A phenylalanine stands out from a helix on the target's surface, large, flat and greasy, and a nanobody that binds here has to do something with it. The target is a DUF3887 domain-containing protein from Aquimarina, and the binder is a VHH of 125 residues. Everything described here, structures and effects alike, is what a structure prediction model expects, and real binding may turn out differently.

Target sequence: MKHTLILLFSTVLSMTITAQEADAYKKVTTSFTEHFNQQDAAAIFELYTPETQNDITKEGVAAFVKGCYSQFGKLTQTEFQNTSGKVHTYTATFEKASLSMELLLDDQDKIISIQFDQL

Starting binder sequence: EVQLVESGGGLVQPGGSLRLSCAASGVIFFYSEMGWFRQAPGKGREFVATHPPLISSGRTNYADSVKGRFTISRDNAGNSVYLQMNSLRAEDTAVYYCLFRKINRLSSEGNYDYWGQGTQVTVSS

Numbering runs sequentially along each chain as shown, so it does not follow the usual antibody schemes. The phenylalanine is the target's F64. Around it on the helices lie A63, G67, C68, Q71 and F72, and beside them runs a strand carrying Q115, F116 and D117, with L99 and E102 on neighboring strands. In the starting model, the binder's CDR1 covers the greasy center: I28 packs against F64, C68, F72, L99 and F116, and F30 against F64. In CDR2, I55 sits on the target's I56 and V61, while its backbone pairs with that of T57. In CDR3, L106 fills a pocket formed by V87, E102, L104 and S113, and K102 forms a salt bridge with D117.

The first round pairs I55->M in CDR2 with S107->H in CDR3. I55 touches the target's I56 and V61, and S107 has no steady contact. Under I55->M and S107->H, the predicted affinity of this binder moves upward, and both substitutions are kept. M55 still rests on I56 and V61 and now also reaches G60 and F64, while H107 gains a hydrogen bond to the target's E102. A longer, flexible, greasy side chain and a polar ring beside an acid both plausibly suit their surroundings, though the round cannot divide the credit.

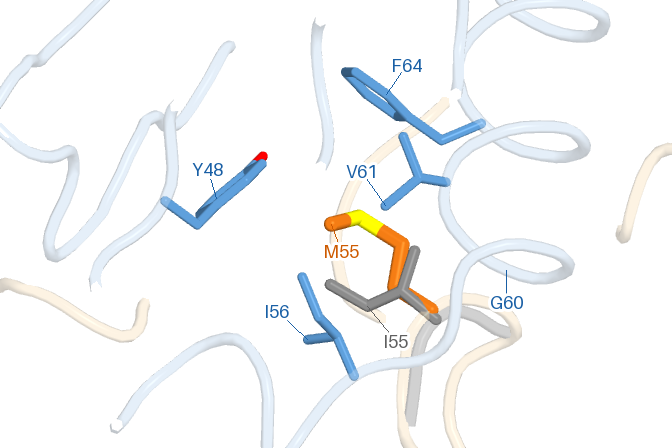
The I55->M substitution, with the old side chain in gray, the new one in orange, and the target's Y48, I56, G60, V61 and F64 in blue. Dashes in these pictures mark polar contacts in a single prediction; the text counts only contacts that most of the models share.

The second round combines F29->G and Y31->V in CDR1 with L54->V in CDR2. F29 packs on the target's F64 and C68, Y31 makes slight contact with Q115, and L54 lightly meets T57 and G60. If we introduce all three, what we should expect to see is looser binding, so the best design so far stands. G29 has no side chain to offer and touches nothing steadily. V31 only grazes F64 and F116, while V54 settles on A63. The likeliest reason is the greasy surface given up at position 29, but the three changes are not separated.

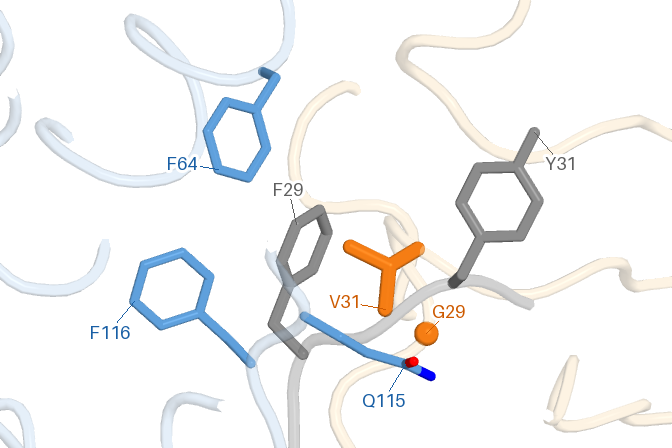
F29->G and Y31->V beside the target's F64, Q115 and F116, with the old binder laid onto the new pose.

The third round pairs I28->G in CDR1 with L54->V in CDR2. In the best design so far, I28 packs on the target's F72, L99 and Q118, and L54 is again only lightly engaged with T57 and G60. Flag on I28->G with L54->V: a possible affinity loss, by prediction, and neither change is kept. G28 does little more than brush F116 and D117, whereas V54 packs on F64 and the framework residue N76 gains contact with A63. The loss of a greasy side chain among greasy neighbors may explain the result.

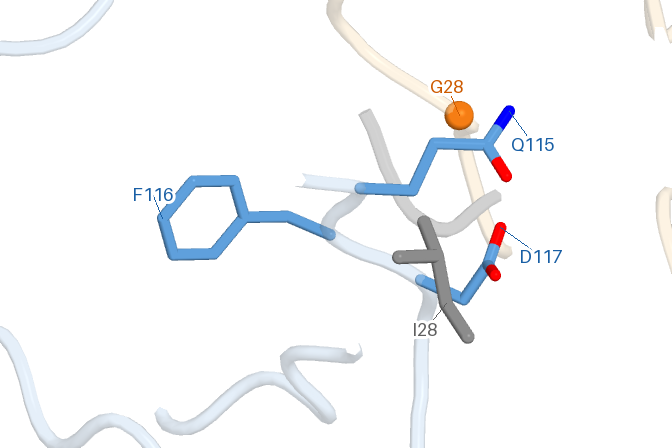
I28->G near the target's Q115, F116 and D117, with the old binder laid onto the new pose.

The fourth round brings L54->V together with G58->S, also in CDR2, and S108->P in CDR3. L54 has its same light touch on T57 and G60, and neither G58 nor S108 has a steady contact. All told, the triple variant is predicted to bind the target more strongly, and all three substitutions are carried forward. V54 now packs on A63 and F64, F30 adds G67 to its contacts, and the side chain of Y31 hydrogen-bonds to the backbone of F116. S58 and P108 still touch nothing steadily, so their share is unknown. The compact, greasy valine plausibly helps, but it has also appeared in two weaker combinations.

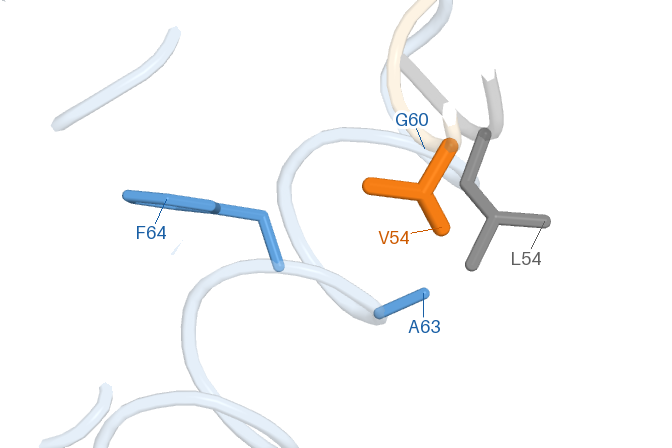
L54->V in CDR2, drawn with the target's G60, A63 and F64.

The fifth round changes G26->E and V27->I in CDR1 and V54->S in CDR2. G26 and V27 each lightly contact the target's Q118, and V54 packs on A63 and F64. Next to the best design so far, this variant is predicted to bind the target much worse, and it is set aside. I27 gains F72, but E26 adds nothing new, S54 merely grazes G60, and Y31 loses both its packing and its hydrogen bond at F116. Serine is small and polar, a probable poor match for the greasy spot that valine covers.

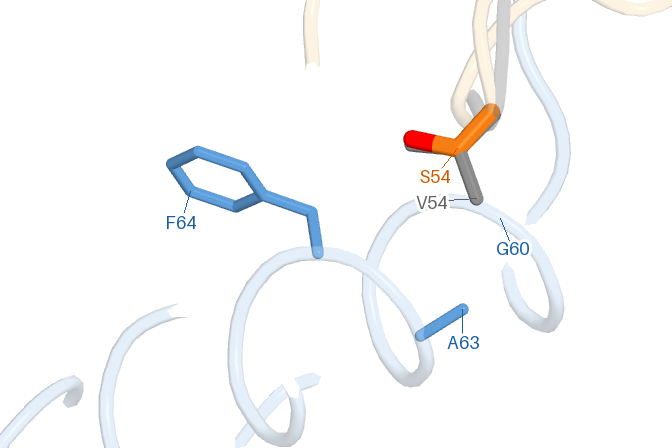
V54->S in CDR2, drawn with the target's G60, A63 and F64.

The sixth round pairs G26->I with F30->L, both in CDR1. G26 lightly contacts Q118, while F30 packs on F64, G67 and C68. Following G26->I and F30->L, the target is expected to be bound worse than by the best design so far, which remains in place. I26 does find Q71 and F72, but L30 keeps only F64 and G67, and contacts elsewhere fall away, including I28 on L99 and the backbone hydrogen bond from I103 to Q115. Leucine lacks the broad aromatic face of phenylalanine, which may matter here.

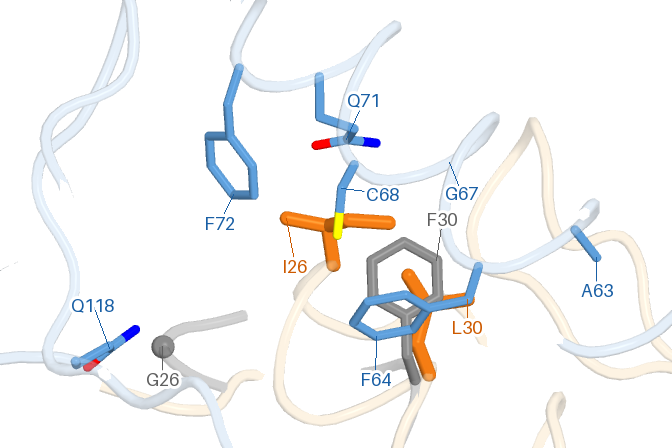
F30->L and G26->I, drawn with the target's A63, F64, G67, C68, Q71, F72 and Q118.

The seventh round pairs I28->G in CDR1 with G110->E in CDR3. I28 packs on L99 and D117, and G110 has no steady contact. Under I28->G and G110->E, the predicted affinity of this binder moves upward by a large step, and both changes are kept. G28 touches nothing steadily, but its neighbor V27 now packs on F72, L99 and F116. E110 sits near D117, a like charge that ought not to help by itself, and K102 loses its salt bridge to that same aspartate. Less bulk at position 28 may let V27 take over the greasy surface, yet the contacts do not fully explain so large a gain.

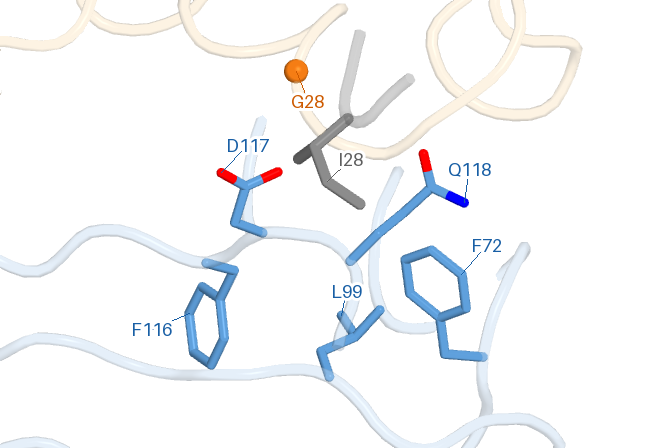
I28->G in CDR1, drawn with the target's F72, L99, F116, D117 and Q118.

The eighth round pairs F30->Y in CDR1 with I103->L in CDR3. F30 now packs on F64, G67, C68 and Q71, and I103 slightly contacts Q115. If we introduce F30->Y and I103->L, what the model leads us to expect is much looser binding, and the best design so far is unchanged. Y30 hydrogen-bonds to the backbone of G67 and C68, and L103 gains a backbone hydrogen bond to Q115. Against that, Y30 no longer packs on Q71, and N76 and N79 lose their hydrogen bonds to it. The added hydroxyl may be costly on this mostly greasy patch, though I103->L could share the blame.

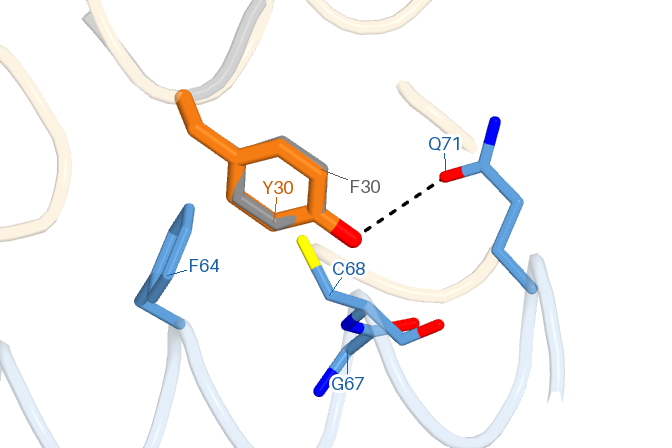
F30->Y in CDR1, drawn with the target's F64, G67, C68 and Q71.

The ninth round combines Y31->F in CDR1, S57->V in CDR2 and L106->I in CDR3. Y31 packs on F64, Q115 and F116 and hydrogen-bonds to the backbone of F116. S57 hydrogen-bonds to the backbone of N54 and D55, and L106 fills its pocket of V87, E102, L104 and S113. Flag on this trio: a possible affinity loss, and a large one as modelled, so none is kept. The whole pose shifts. F31 moves to L99, F116, D117 and Q118, V57 trades its hydrogen bonds for greasy contacts, and I106 retains only E102. K102 regains its salt bridge with D117, evidently not enough to compensate. Neither F31 nor V57 has the hydroxyl it replaces, a likely part of the cost.

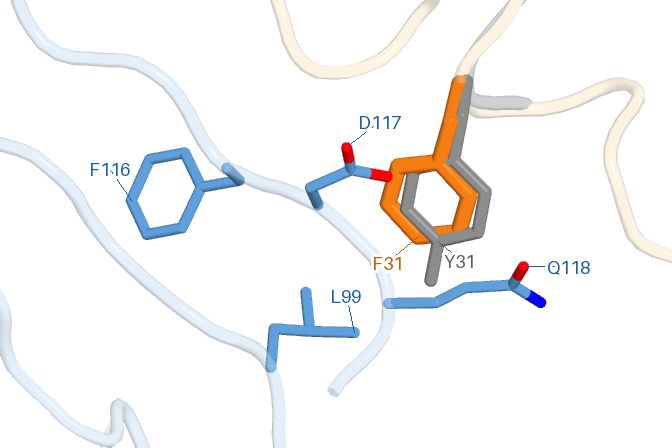
Y31->F near the target's L99, F116, D117 and Q118, with the old binder laid onto the new pose.

The tenth round pairs F30->Y with R105->E in CDR3. F30 has its four contacts, F64, G67, C68 and Q71, and R105 lightly touches T52, I112 and Q115. All told, the double variant is predicted to bind the target more weakly, and the best design so far holds its place. Y30 packs on F64, G67 and C68 and hydrogen-bonds to Q71 and to the backbone of G67, while E105 makes only slight contact with S113 and Q115. As before, new hydrogen bonds at position 30 do not bring a gain, perhaps because the patch favors a wholly greasy ring.

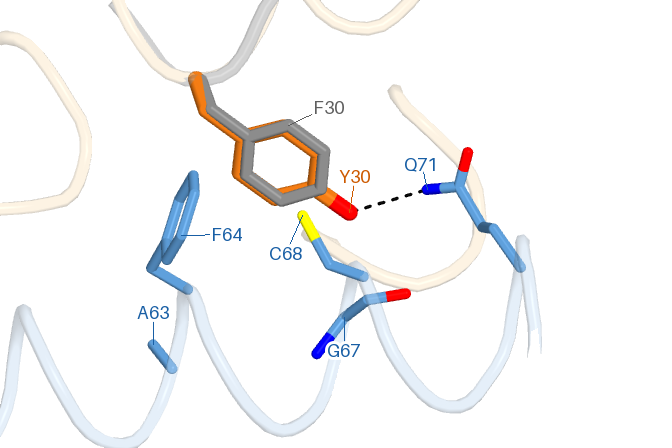
F30->Y in CDR1, drawn with the target's A63, F64, G67, C68 and Q71.

The eleventh round places glutamine at two positions, Y31->Q and V54->Q. Y31 has its packing on F64, Q115 and F116 and its hydrogen bond to the backbone of F116, and V54 covers A63 and F64. Next to the best design so far, the double variant is predicted to bind the target far worse, and it is not carried on. Q31 hydrogen-bonds to the backbone of I114 and F116 but no longer packs on F116, and Q54 loses F64. The salt bridge from K102 to D117 returns here too. Glutamine can replace the hydrogen bond but not the aromatic ring, which is a plausible reason.

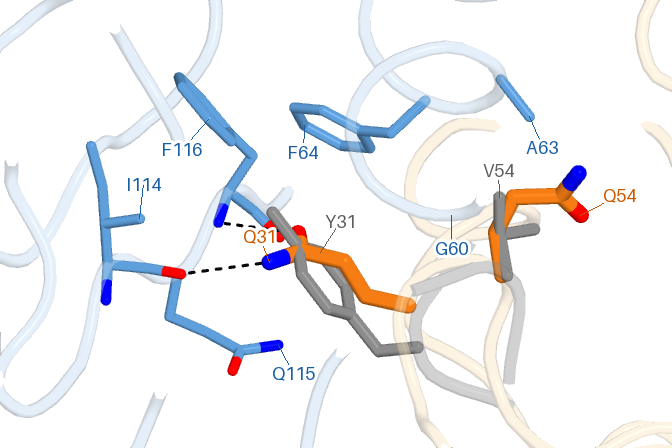
Y31->Q and V54->Q, drawn with the target's G60, A63, F64, I114, Q115 and F116.

The twelfth round pairs V27->N in CDR1 with S56->G in CDR2. V27 packs on F72, L99, F116 and D117, and S56 lightly contacts D55 and I56. Following V27->N and S56->G, the target is expected to be bound far worse than by the best design so far, which stays as it is. N27 keeps L99 and D117 and adds Q118, but gives up both phenylalanines, and G56 still makes only light contact. A polar amide is probably a poor substitute for valine between aromatic neighbors.

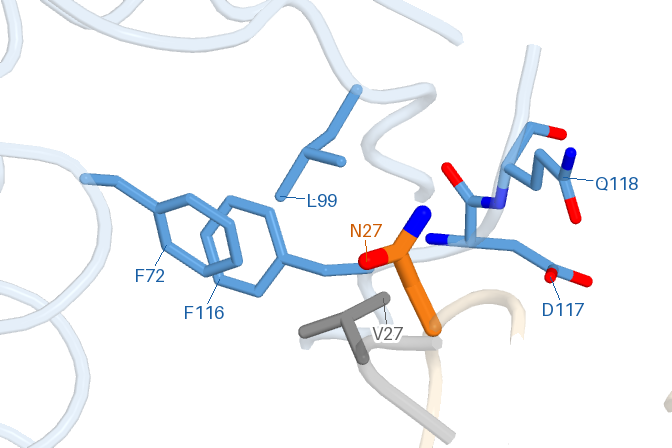
V27->N in CDR1, drawn with the target's F72, L99, F116, D117 and Q118.

The thirteenth round combines Y31->F with N104->R and L106->M in CDR3. Y31 has its contacts with F64, Q115 and F116, N104 slightly touches Q115 and D117, and L106 occupies its pocket. Under these three substitutions, the predicted affinity of this binder moves sharply downward, and they are dropped. The model gives no trustworthy placement for the variant, so there are no new contacts to interpret and no way to say which change does the harm.

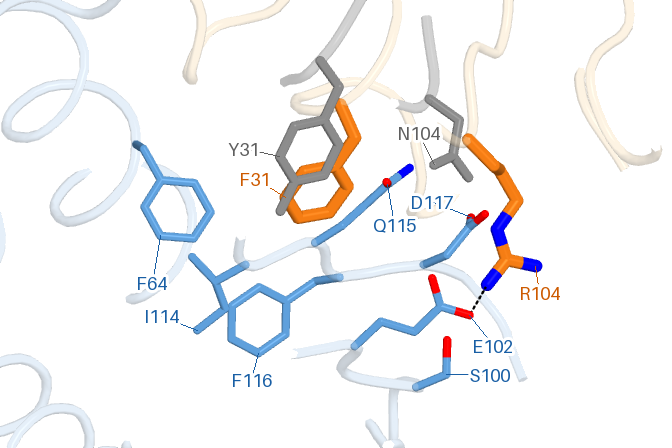
Y31->F and N104->R, drawn with the target's F64, S100, E102, I114, Q115, F116 and D117.

The fourteenth round pairs Y31->L with S56->N. Y31 is packed and hydrogen-bonded as before, and S56 makes its light contact with D55 and I56. If we introduce Y31->L and S56->N, what we should see, according to the model, is much looser binding, and the best design so far survives. Again the binder's position cannot be predicted reliably. Leucine has neither a ring nor a hydroxyl, which may contribute, but the contacts cannot confirm it.

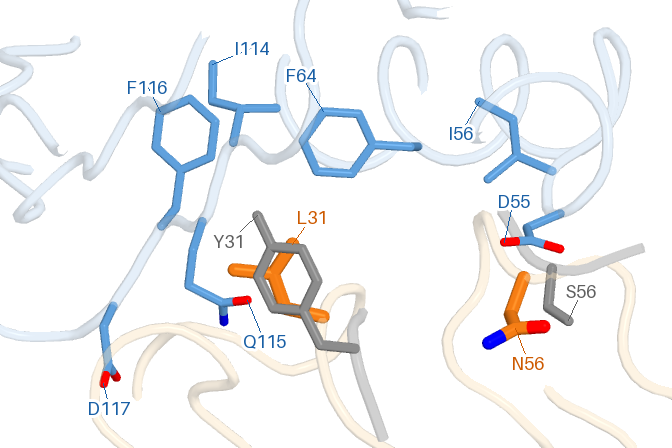
Y31->L and S56->N, drawn with the target's D55, I56, F64, I114, Q115, F116 and D117.

The fifteenth round pairs Y31->D with V54->T. Y31 packs on F64, Q115 and F116 with its hydrogen bond to the backbone of F116, and V54 packs on A63 and F64. Flag on Y31->D with V54->T: a possible affinity loss, again large in the prediction, and neither is kept. D31 holds on to F64 alone, and V27 loses F72, L99 and F116, although F29 gains F64, G67 and C68. T54 keeps both of its contacts, so suspicion falls on the small, charged aspartate in place of a large aromatic ring.

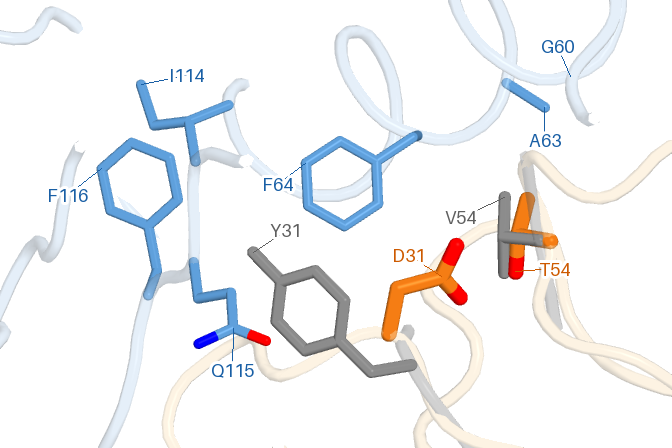
Y31->D and V54->T, drawn with the target's G60, A63, F64, I114, Q115 and F116.

The overall best is therefore the design from the seventh round, predicted to bind far better than the starting one. It carries I28->G, L54->V, I55->M, G58->S, S107->H, S108->P and G110->E.

Final binder sequence: EVQLVESGGGLVQPGGSLRLSCAASGVGFFYSEMGWFRQAPGKGREFVATHPPVMSSSRTNYADSVKGRFTISRDNAGNSVYLQMNSLRAEDTAVYYCLFRKINRLHPEENYDYWGQGTQVTVSS

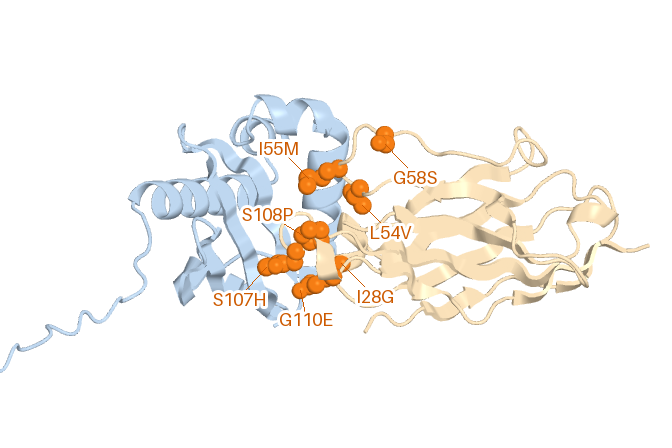
The whole final complex, with the target in pale blue, the binder in pale orange, and the side chains that differ from the start as orange spheres.

What the predictions favor is a greasy, partly aromatic CDR1 over F64 and its neighbors. Position 30 wants phenylalanine: leucine and tyrosine both fare worse, even when tyrosine adds hydrogen bonds. Position 31 wants tyrosine, which offers a ring and a hydroxyl together; valine, phenylalanine, glutamine, leucine and aspartate all appear in weaker variants. Position 27 suits valine, and asparagine looks like a poor choice there. Every one of these comparisons includes other substitutions, so they are strong hints, not proofs.

In CDR2, a small greasy residue at 54 and a methionine at 55 serve the surface around A63, F64 and V61. Serine, glutamine and threonine at 54 all come with losses, though threonine keeps the contacts. S57 is best left able to hydrogen-bond near D55. In CDR3, L106 belongs in its pocket, since isoleucine and methionine appear only in much weaker variants, and H107 pairs sensibly with E102.

Two cautions remain. I28->G accompanies a loss in one round and a large gain in another, and L54->V also changes sides with its company, so a substitution is best judged in its context. And the salt bridge to D117 is no reliable guide: the best design lacks it, while two much weaker variants have it. The predictions favor protecting the greasy center first, and avoiding polar or charged side chains there even when they bring a new hydrogen bond.